Biochemist: A tryptophan sits in one helix of our target, a SocA family protein from Clostridia. The binder is a nanobody, and both chains are numbered sequentially.

Target: MSVTMNRLLALVYVVTRGQEKMGAVGHTLVQKLFYLLQAGKKVPLGYKFRLYHYGPYCHELWGDLNVLEEYGYLSIKTKSNGFGYEITATDTGRAAVEENRDVEADLQDQVQELLELLGGEPVRKLEALATTHYVCNDWGEKGVNASKEQVIASVLNLKPHLHRSEVEVALTTLEEKGLNR

Starting binder: DVQLVESGGGLVQAGGSLRLSCAASGFTVSTSFLYWGRQAPGKGREWVSGIVGNGGITAYASSVKGRFTISRDNAKNTLYLQMNNLKPEDTALYYCVKQIIYEEPTDDDDDDDYYWGQGTQVTVSS

Folding the sequences together gives this model.
């Protein structure tokens, strides 16, 4: 309902601020960031994330990105290797973010906090954070007790390319930032 | 086609034991995220136990921890629940459950995240 307009603005804001911080924003980064924004920061954006082999993903979010491109707020380009996308804010999109800097100020602060968790390899870090959060939240909602070791093992089973230390850091980060309630 | 067929339920006195089985087909038990769930009369479904991944990582609801043991037999492609020291409050329809992990995006908001079996009844008398 009212959530649709808020989430469209949030997408443009994330792309804009992501470009400023990291220079480039891909589809995977947006998906994982919004997963954490909604499931970790409890922002009611109305997306339904499901578990895929590549982690939590929402098809409606991809649809919204395409709507924003159609309306001239974003530009979506396929990368030269045909794999993945580069998403940029247009002048119209950047103007919308500026004109709405007072709208949803809490949402904008929460986006900045998540972006500040990222450093080099932000996609890999977000992958670890989002998958670890999903596992913790899924076990918690089921009321099934799992130790930290069991959570780490489950994440590594889903994402065997991650190192154990990356999952341990992700779990600690989620706890320290209050994303794992 | 995924199939989950539970068996081993029945009537048992409090303090007794039962072993539930779930014969699985259409997927490999050893690499799946599998659960036992239950639904008591007049209540919603609740999760009882899980066993996930090739490492066989297990977890239990507080109400059954120490009394129930989830396991699997990879050669028979079968999931088990050993239930000891049964209590009247364990009376429920017990389900074998497989988590769905999607490979491609779907456009359907109504897609289930789990396959549920038909269930096997466990009744624990006082």
């Amino acid at each position: 309902m009212s959530v649709t307009m808020n989430r469209l603005l949030a997408l443009v804001y994330v792309v804009t601020r992501g470009q400023e911080k990291m220079g480039a924003v891909g589809h995977t980064l947006v998906q994982k960031l919004f997963y954490l924004l909604q499931a970790g920061k409890k922002v009611p954006l109305g997306y339904k994330f499901r578990l895929y082999h590549y982690g939590p993903y929402c098809h409606e979010l991809w649809g919204d990105l395409n709507v924003l491109e159609e309306y001239g707020y974003l530009s979506i380009k396929t990368k030269s290797n045909g794999f993945g996308y580069e998403i940029t804010a247009t002048d119209t999109g950047r103007a919308a973010v500026e004109e709405n800097r007072d709208v949803e100020a809490d949402l904008q602060d929460q986006v900045q906090e998540l972006l500040e968790l990222l450093g080099g390899e932000p996609v890999r870090k977000l992958e670890a954070l989002a998958t670890t959060h999903y596992v913790c939240n899924d076990w918690g909602e089921k009321g099934v007790n799992a130790s930290k070791e069991q959570v780490i093992a489950s994440v590594l089973n889903l994402k065997p390319h991650l190192h154990r230390s990356e999952v341990e850091v992700a779990l600690t980060t989620l706890e320290e930032k209050g994303l794992n309630r | 086609d995924v199939q989950l067929v539970e068996s081993g339920g029945g009537l048992v006195q409090a303090g007794g034991s039962l072993r539930l089985s779930c014969a699985a087909s259409g997927f490999t038990v050893s690499t799946s995220f599998l659960y036992w769930g239950r639904q008591a009369p007049g209540k919603g479904r609740e999760w009882v136990s899980g066993i996930v991944g090739n490492g066989g990582i297990t977890a239990y609801a507080s109400s059954v921890k120490g009394r129930f043991t989830i396991s699997r037999d990879n050669a028979k492609n079968t999931l088990y629940l050993q239930m000891n020291n049964l209590k009247p409050e364990d009376t429920a329809l017990y389900y074998c459950v497989k988590q769905i992990i999607y490979e491609e995006p779907t456009d359907d908001d109504d897609d289930d995240d789990y396959y549920w079996g038909q269930g096997t009844q466990v009744t624990v008398s006082s």

Structural biologist: Every structure, gain, loss and tie here is a computational estimate, with nothing measured. The starting design cannot be placed reliably on the target, so its contacts are unknown.

Biochemist: After I57K in the binder's CDR2, how well does it bind?

Structural biologist: Less well, by prediction. The complex stays uncertain, so no contact explains the cost of swapping a hydrophobic side chain for a charged one.

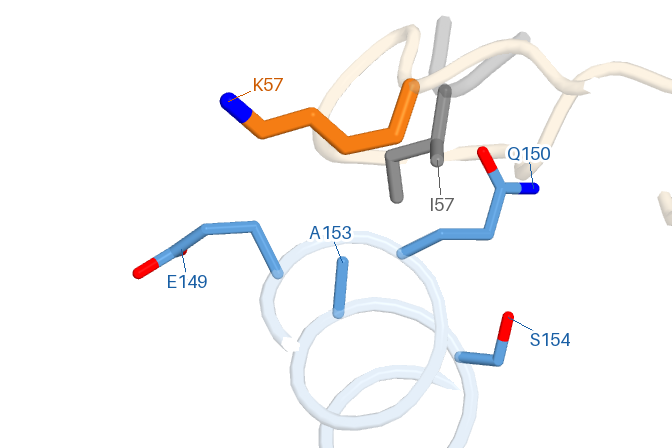
I57K near target Q150, A153 and S154, with the old side chain gray, the new one orange and target residues blue. These views use one predicted model apiece and draw its polar contacts as dashes; a bond that most other predictions lack is treated as absent in the text.

Biochemist: What is the consequence of I57Y/Q99F, adding aromatic rings to CDR2 and CDR3?

Structural biologist: Reduced predicted binding. Neither ring has a dependable position, and their effects cannot be separated.

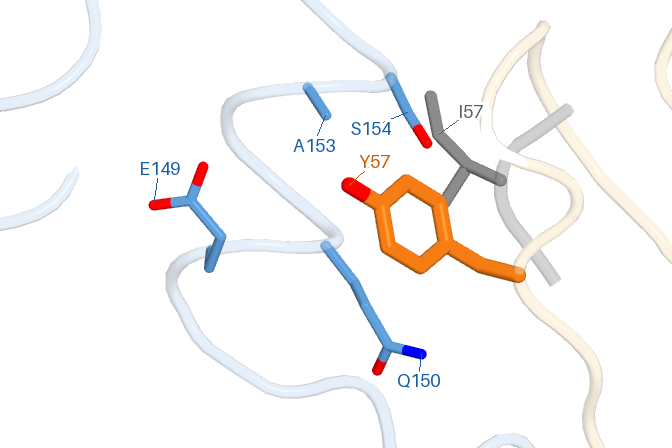
I57Y near target Q150, A153 and S154.

Biochemist: Suppose Y35F/I101R removes a CDR1 hydroxyl and adds a CDR3 charge. Is the binder poorer?

Structural biologist: Yes, it is expected to be. The pose remains unresolved, and either edit could be responsible.

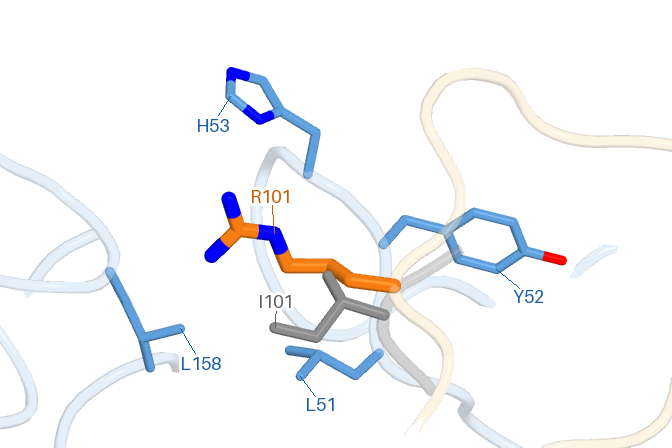
I101R near target L51, Y52, H53 and L158.

Biochemist: Does Y114S in CDR3 damage the interface?

Structural biologist: Yes, predicted binding suffers. The ring may be useful, though there is no trustworthy pose to show how.

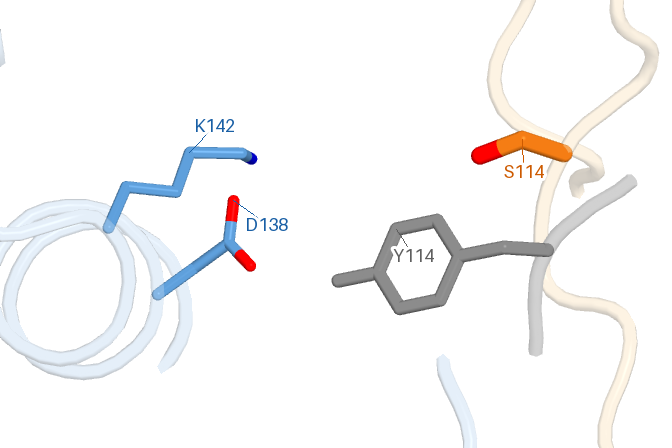
Y114S near target D138 and K142.

Biochemist: With Y102F/Y114E in CDR3 as the only difference, does binding stay the same?

Structural biologist: No, it is predicted to decrease, again without a clear pose. Both variants lacking the binder's Y114 fare worse, though this one has a second edit.

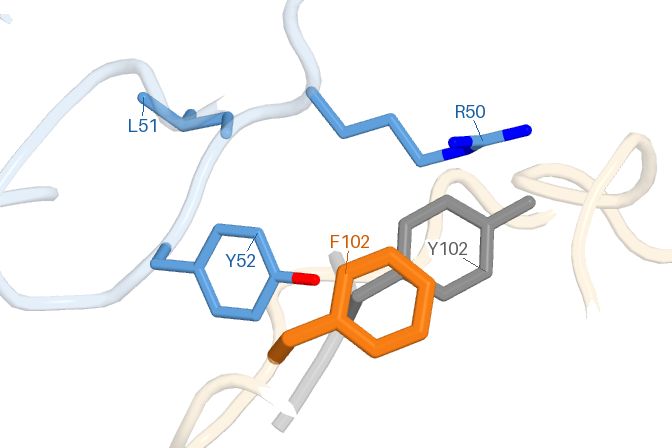
Y102F near target R50, L51 and Y52.

Biochemist: How well does it bind after G53Y/I57A in CDR2?

Structural biologist: About as well as before, in the model. The new Y53 packs against and hydrogen-bonds to target N157, while A57 touches target Q150. These contacts bring no net gain, so the starting sequence remains the working design.

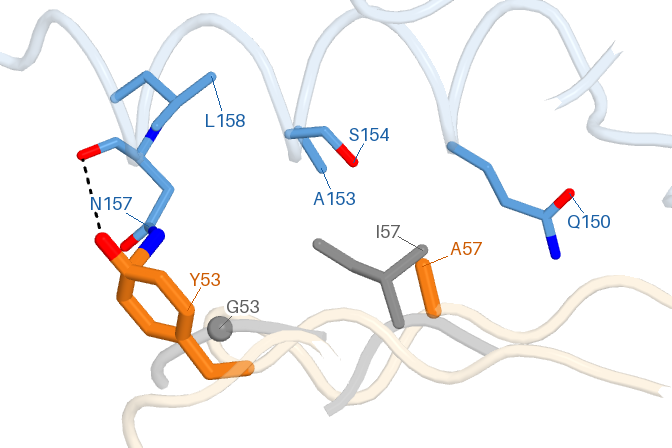
G53Y/I57A near target Q150, A153, S154 and N157.

Biochemist: And the effect of E103S in CDR3?

Structural biologist: Enhanced predicted binding. The serine hydrogen-bonds to target H53, and a small, neutral side chain may fit beside that loop more easily than glutamate. This becomes the working design, with a pose whose contacts can be read.

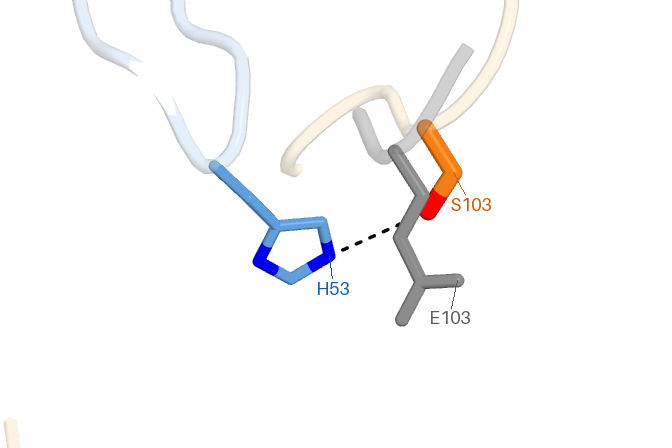
E103S beside target H53.

Biochemist: The binder's Y35 now packs against target K142, and its T58 backbone hydrogen-bonds to target Q150. Would Y35E/T58Q make a poorer binder?

Structural biologist: Yes, far poorer by prediction, and the pose becomes unreliable. Glutamate might seem a natural partner for lysine, but it cannot offer a ring's broad surface. T58Q could also contribute.

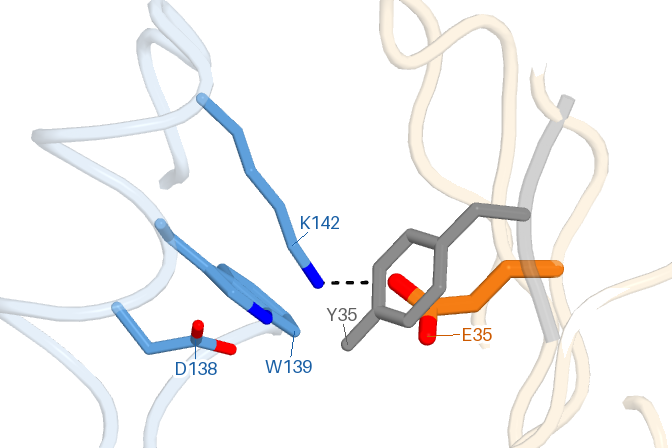
Y35E near target D138, W139 and K142.

Biochemist: D113 in CDR3 forms a salt bridge with target R50. Is D113L damaging?

Structural biologist: Yes, computed binding suffers badly, and no dependable pose remains. Leucine cannot pair with arginine's charge, so this single edit suggests the salt bridge is an anchor.

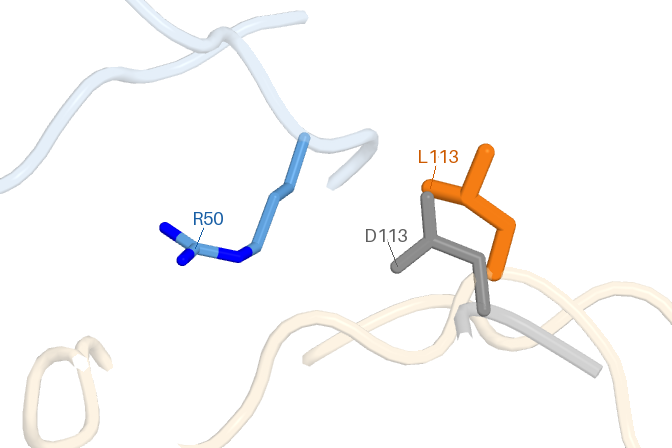
D113L near target R50.

Biochemist: In CDR3, I101 rests against target L51, Y52 and H53, and T106 against target R50. Does I101W/T106Y leave binding unchanged?

Structural biologist: No, it is predicted to fall sharply, and the placement becomes uncertain. Two bulky rings may crowd the target loop, but neither is tested alone.

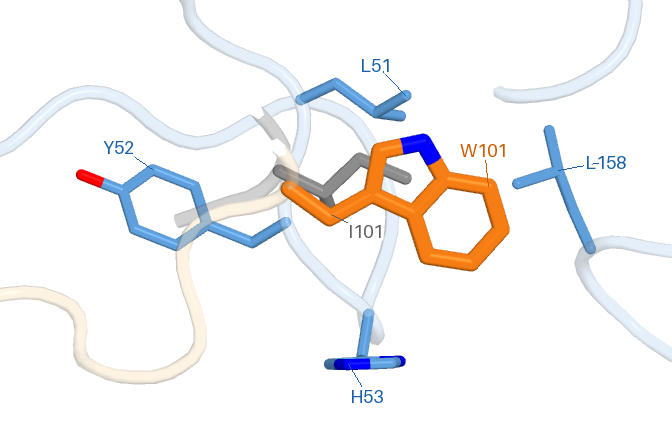
I101W near target L51, Y52, H53 and L158.

Biochemist: Next to I101, the binder's Y102 hydrogen-bonds to target R50, packs against R50 and Y52, and pairs backbones with L51 and H53. How well does I101L/Y102W bind?

Structural biologist: Much less well, the model predicts, with no credible pose. Both edits are conservative, but backbone pairing holds the chains close and may leave little room for different branching or a larger ring.

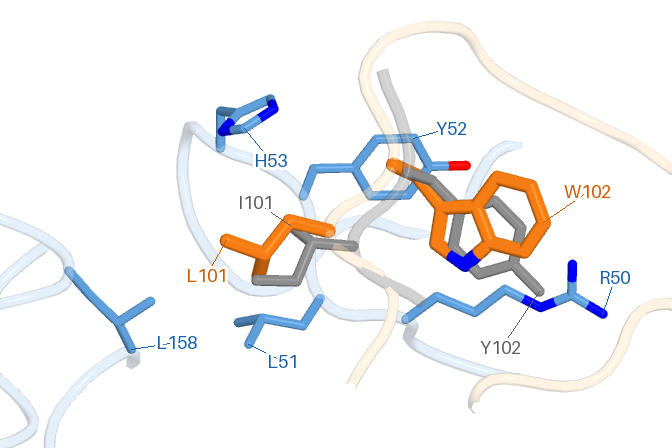
I101L/Y102W near target R50, L51, Y52 and H53.

Biochemist: What follows from Y102F/E104P, removing that tyrosine's hydroxyl and a glutamate that only grazes target Y52?

Structural biologist: Essentially unaltered predicted binding, so it is not kept. F102 loses the hydrogen bond to target R50 but retains the packing and backbone pairing, while P104 lies against target Y52 and Y54. The hydroxyl may be dispensable, or proline may compensate.

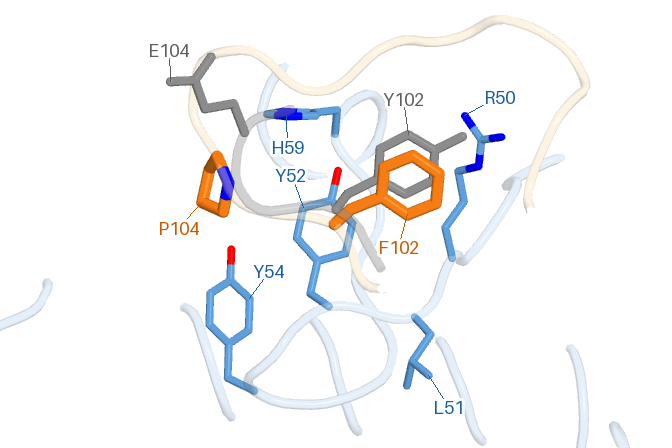
Y102F/E104P near target R50, L51, Y52 and Y54.

Biochemist: A59 in CDR2 touches target V144. Would A59L make the binder poorer?

Structural biologist: No, it is predicted to be better, and the edit is carried forward. Leucine reaches target W139 and A146 as well as V144, probably filling a hydrophobic patch that alanine leaves open. Elsewhere, binder S62 gains a hydrogen bond to target N145, and binder D111 a backbone hydrogen bond with target K48.

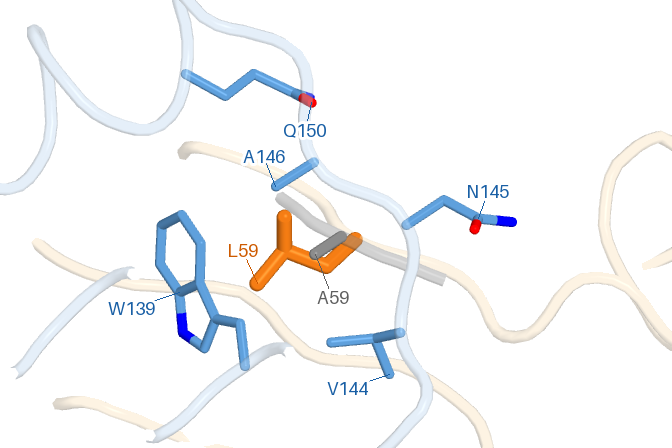
A59L near target W139, V144 and A146.

Biochemist: N54 in CDR2 just brushes target N157. Does N54S harm the interface?

Structural biologist: No, predicted binding holds. Serine hydrogen-bonds to N157, but such a bond may merely replace one with water. The working design stays as it is.

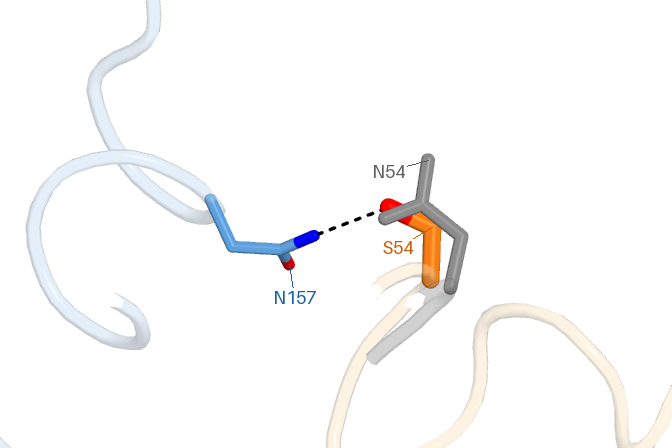
N54S beside target N157.

Biochemist: The binder's Y102 still hydrogen-bonds to target R50, which its D112 hardly reaches. With Y102F/D112R, does binding remain the same?

Structural biologist: No, it is predicted to increase, and both edits are kept. F102 again gives up that bond while retaining its packing and backbone pairing. R112 makes a backbone hydrogen bond with R50. Binder D113 adds a salt bridge to target K48, while D111 loses its bond there. The acidic CDR3 may settle into a better arrangement, though neither edit can take sole credit.

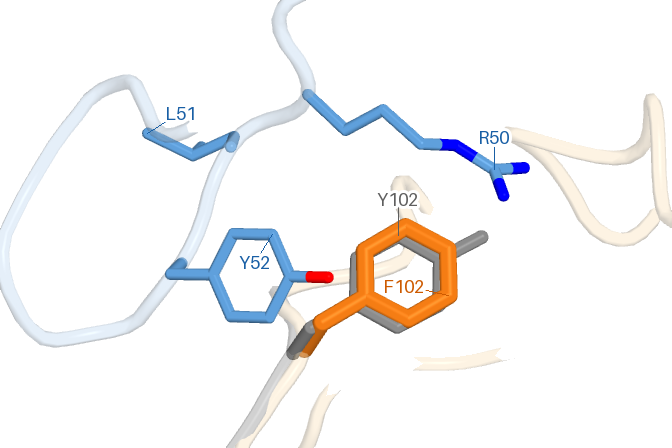
Y102F near target R50, L51 and Y52.

Biochemist: F33 in CDR1 packs against target L158, and V52 in CDR2 against target W139. How well does it bind after F33W/V52I?

Structural biologist: Better, by prediction, so both are adopted. W33 keeps L158, reaches target S154 and hydrogen-bonds to target N157, as its ring NH allows. I52 stays on W139. Binder L59, Q99 and I101 also gain contacts with target Q150, L51 and L158, respectively. Fuller packing is the likely reason, with each edit's share unknown.

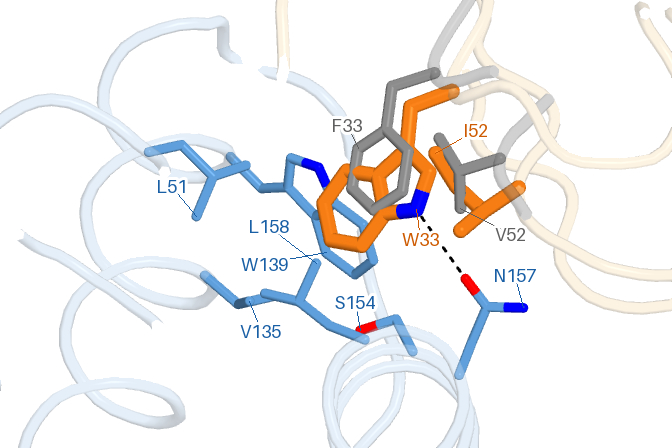
F33W/V52I near target W139, S154, N157 and L158.

Biochemist: Which design is best overall?

Structural biologist: The one carrying F33W/V52I/A59L/Y102F/E103S/D112R. It is predicted to bind far better than the start, with a confidently modelled interface.

Final binder: DVQLVESGGGLVQAGGSLRLSCAASGFTVSTSWLYWGRQAPGKGREWVSGIIGNGGITLYASSVKGRFTISRDNAKNTLYLQMNNLKPEDTALYYCVKQIIFSEPTDDDDDRDYYWGQGTQVTVSS

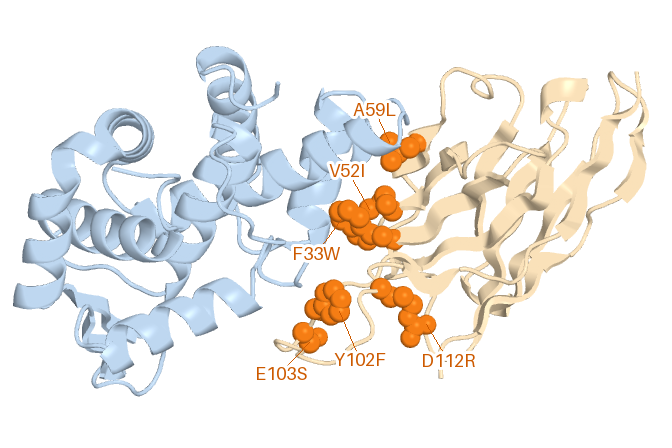
The whole final complex, with the target pale blue, the binder pale orange and side chains that differ from the start as orange spheres.

Biochemist: So what does this target want from a binder?

Structural biologist: At the target's K48 to H53 loop, the predictions favor a close-fitting CDR3: isoleucine at 101, a six-membered ring at 102 with its backbone paired, and aspartate at 113 for target K48 and R50. Serine is preferred to glutamate at 103, although its bond to H53 is absent from the final model.

Around target W139, they favor hydrophobic side chains, the binder's L59 and I52. Target K142 is covered by the rings of binder Y35, W47 and Y114. Along the target helix from Q150 to L158, binder I57 packs, while W33 both packs and hydrogen-bonds.

They disfavor leucine at binder 113, lysine at 57 and loss of the ring at 114. Paired edits also caution against replacing Y35, altering I101 or enlarging 102. An extra hydrogen bond to target N157, on its own, brings no predicted gain.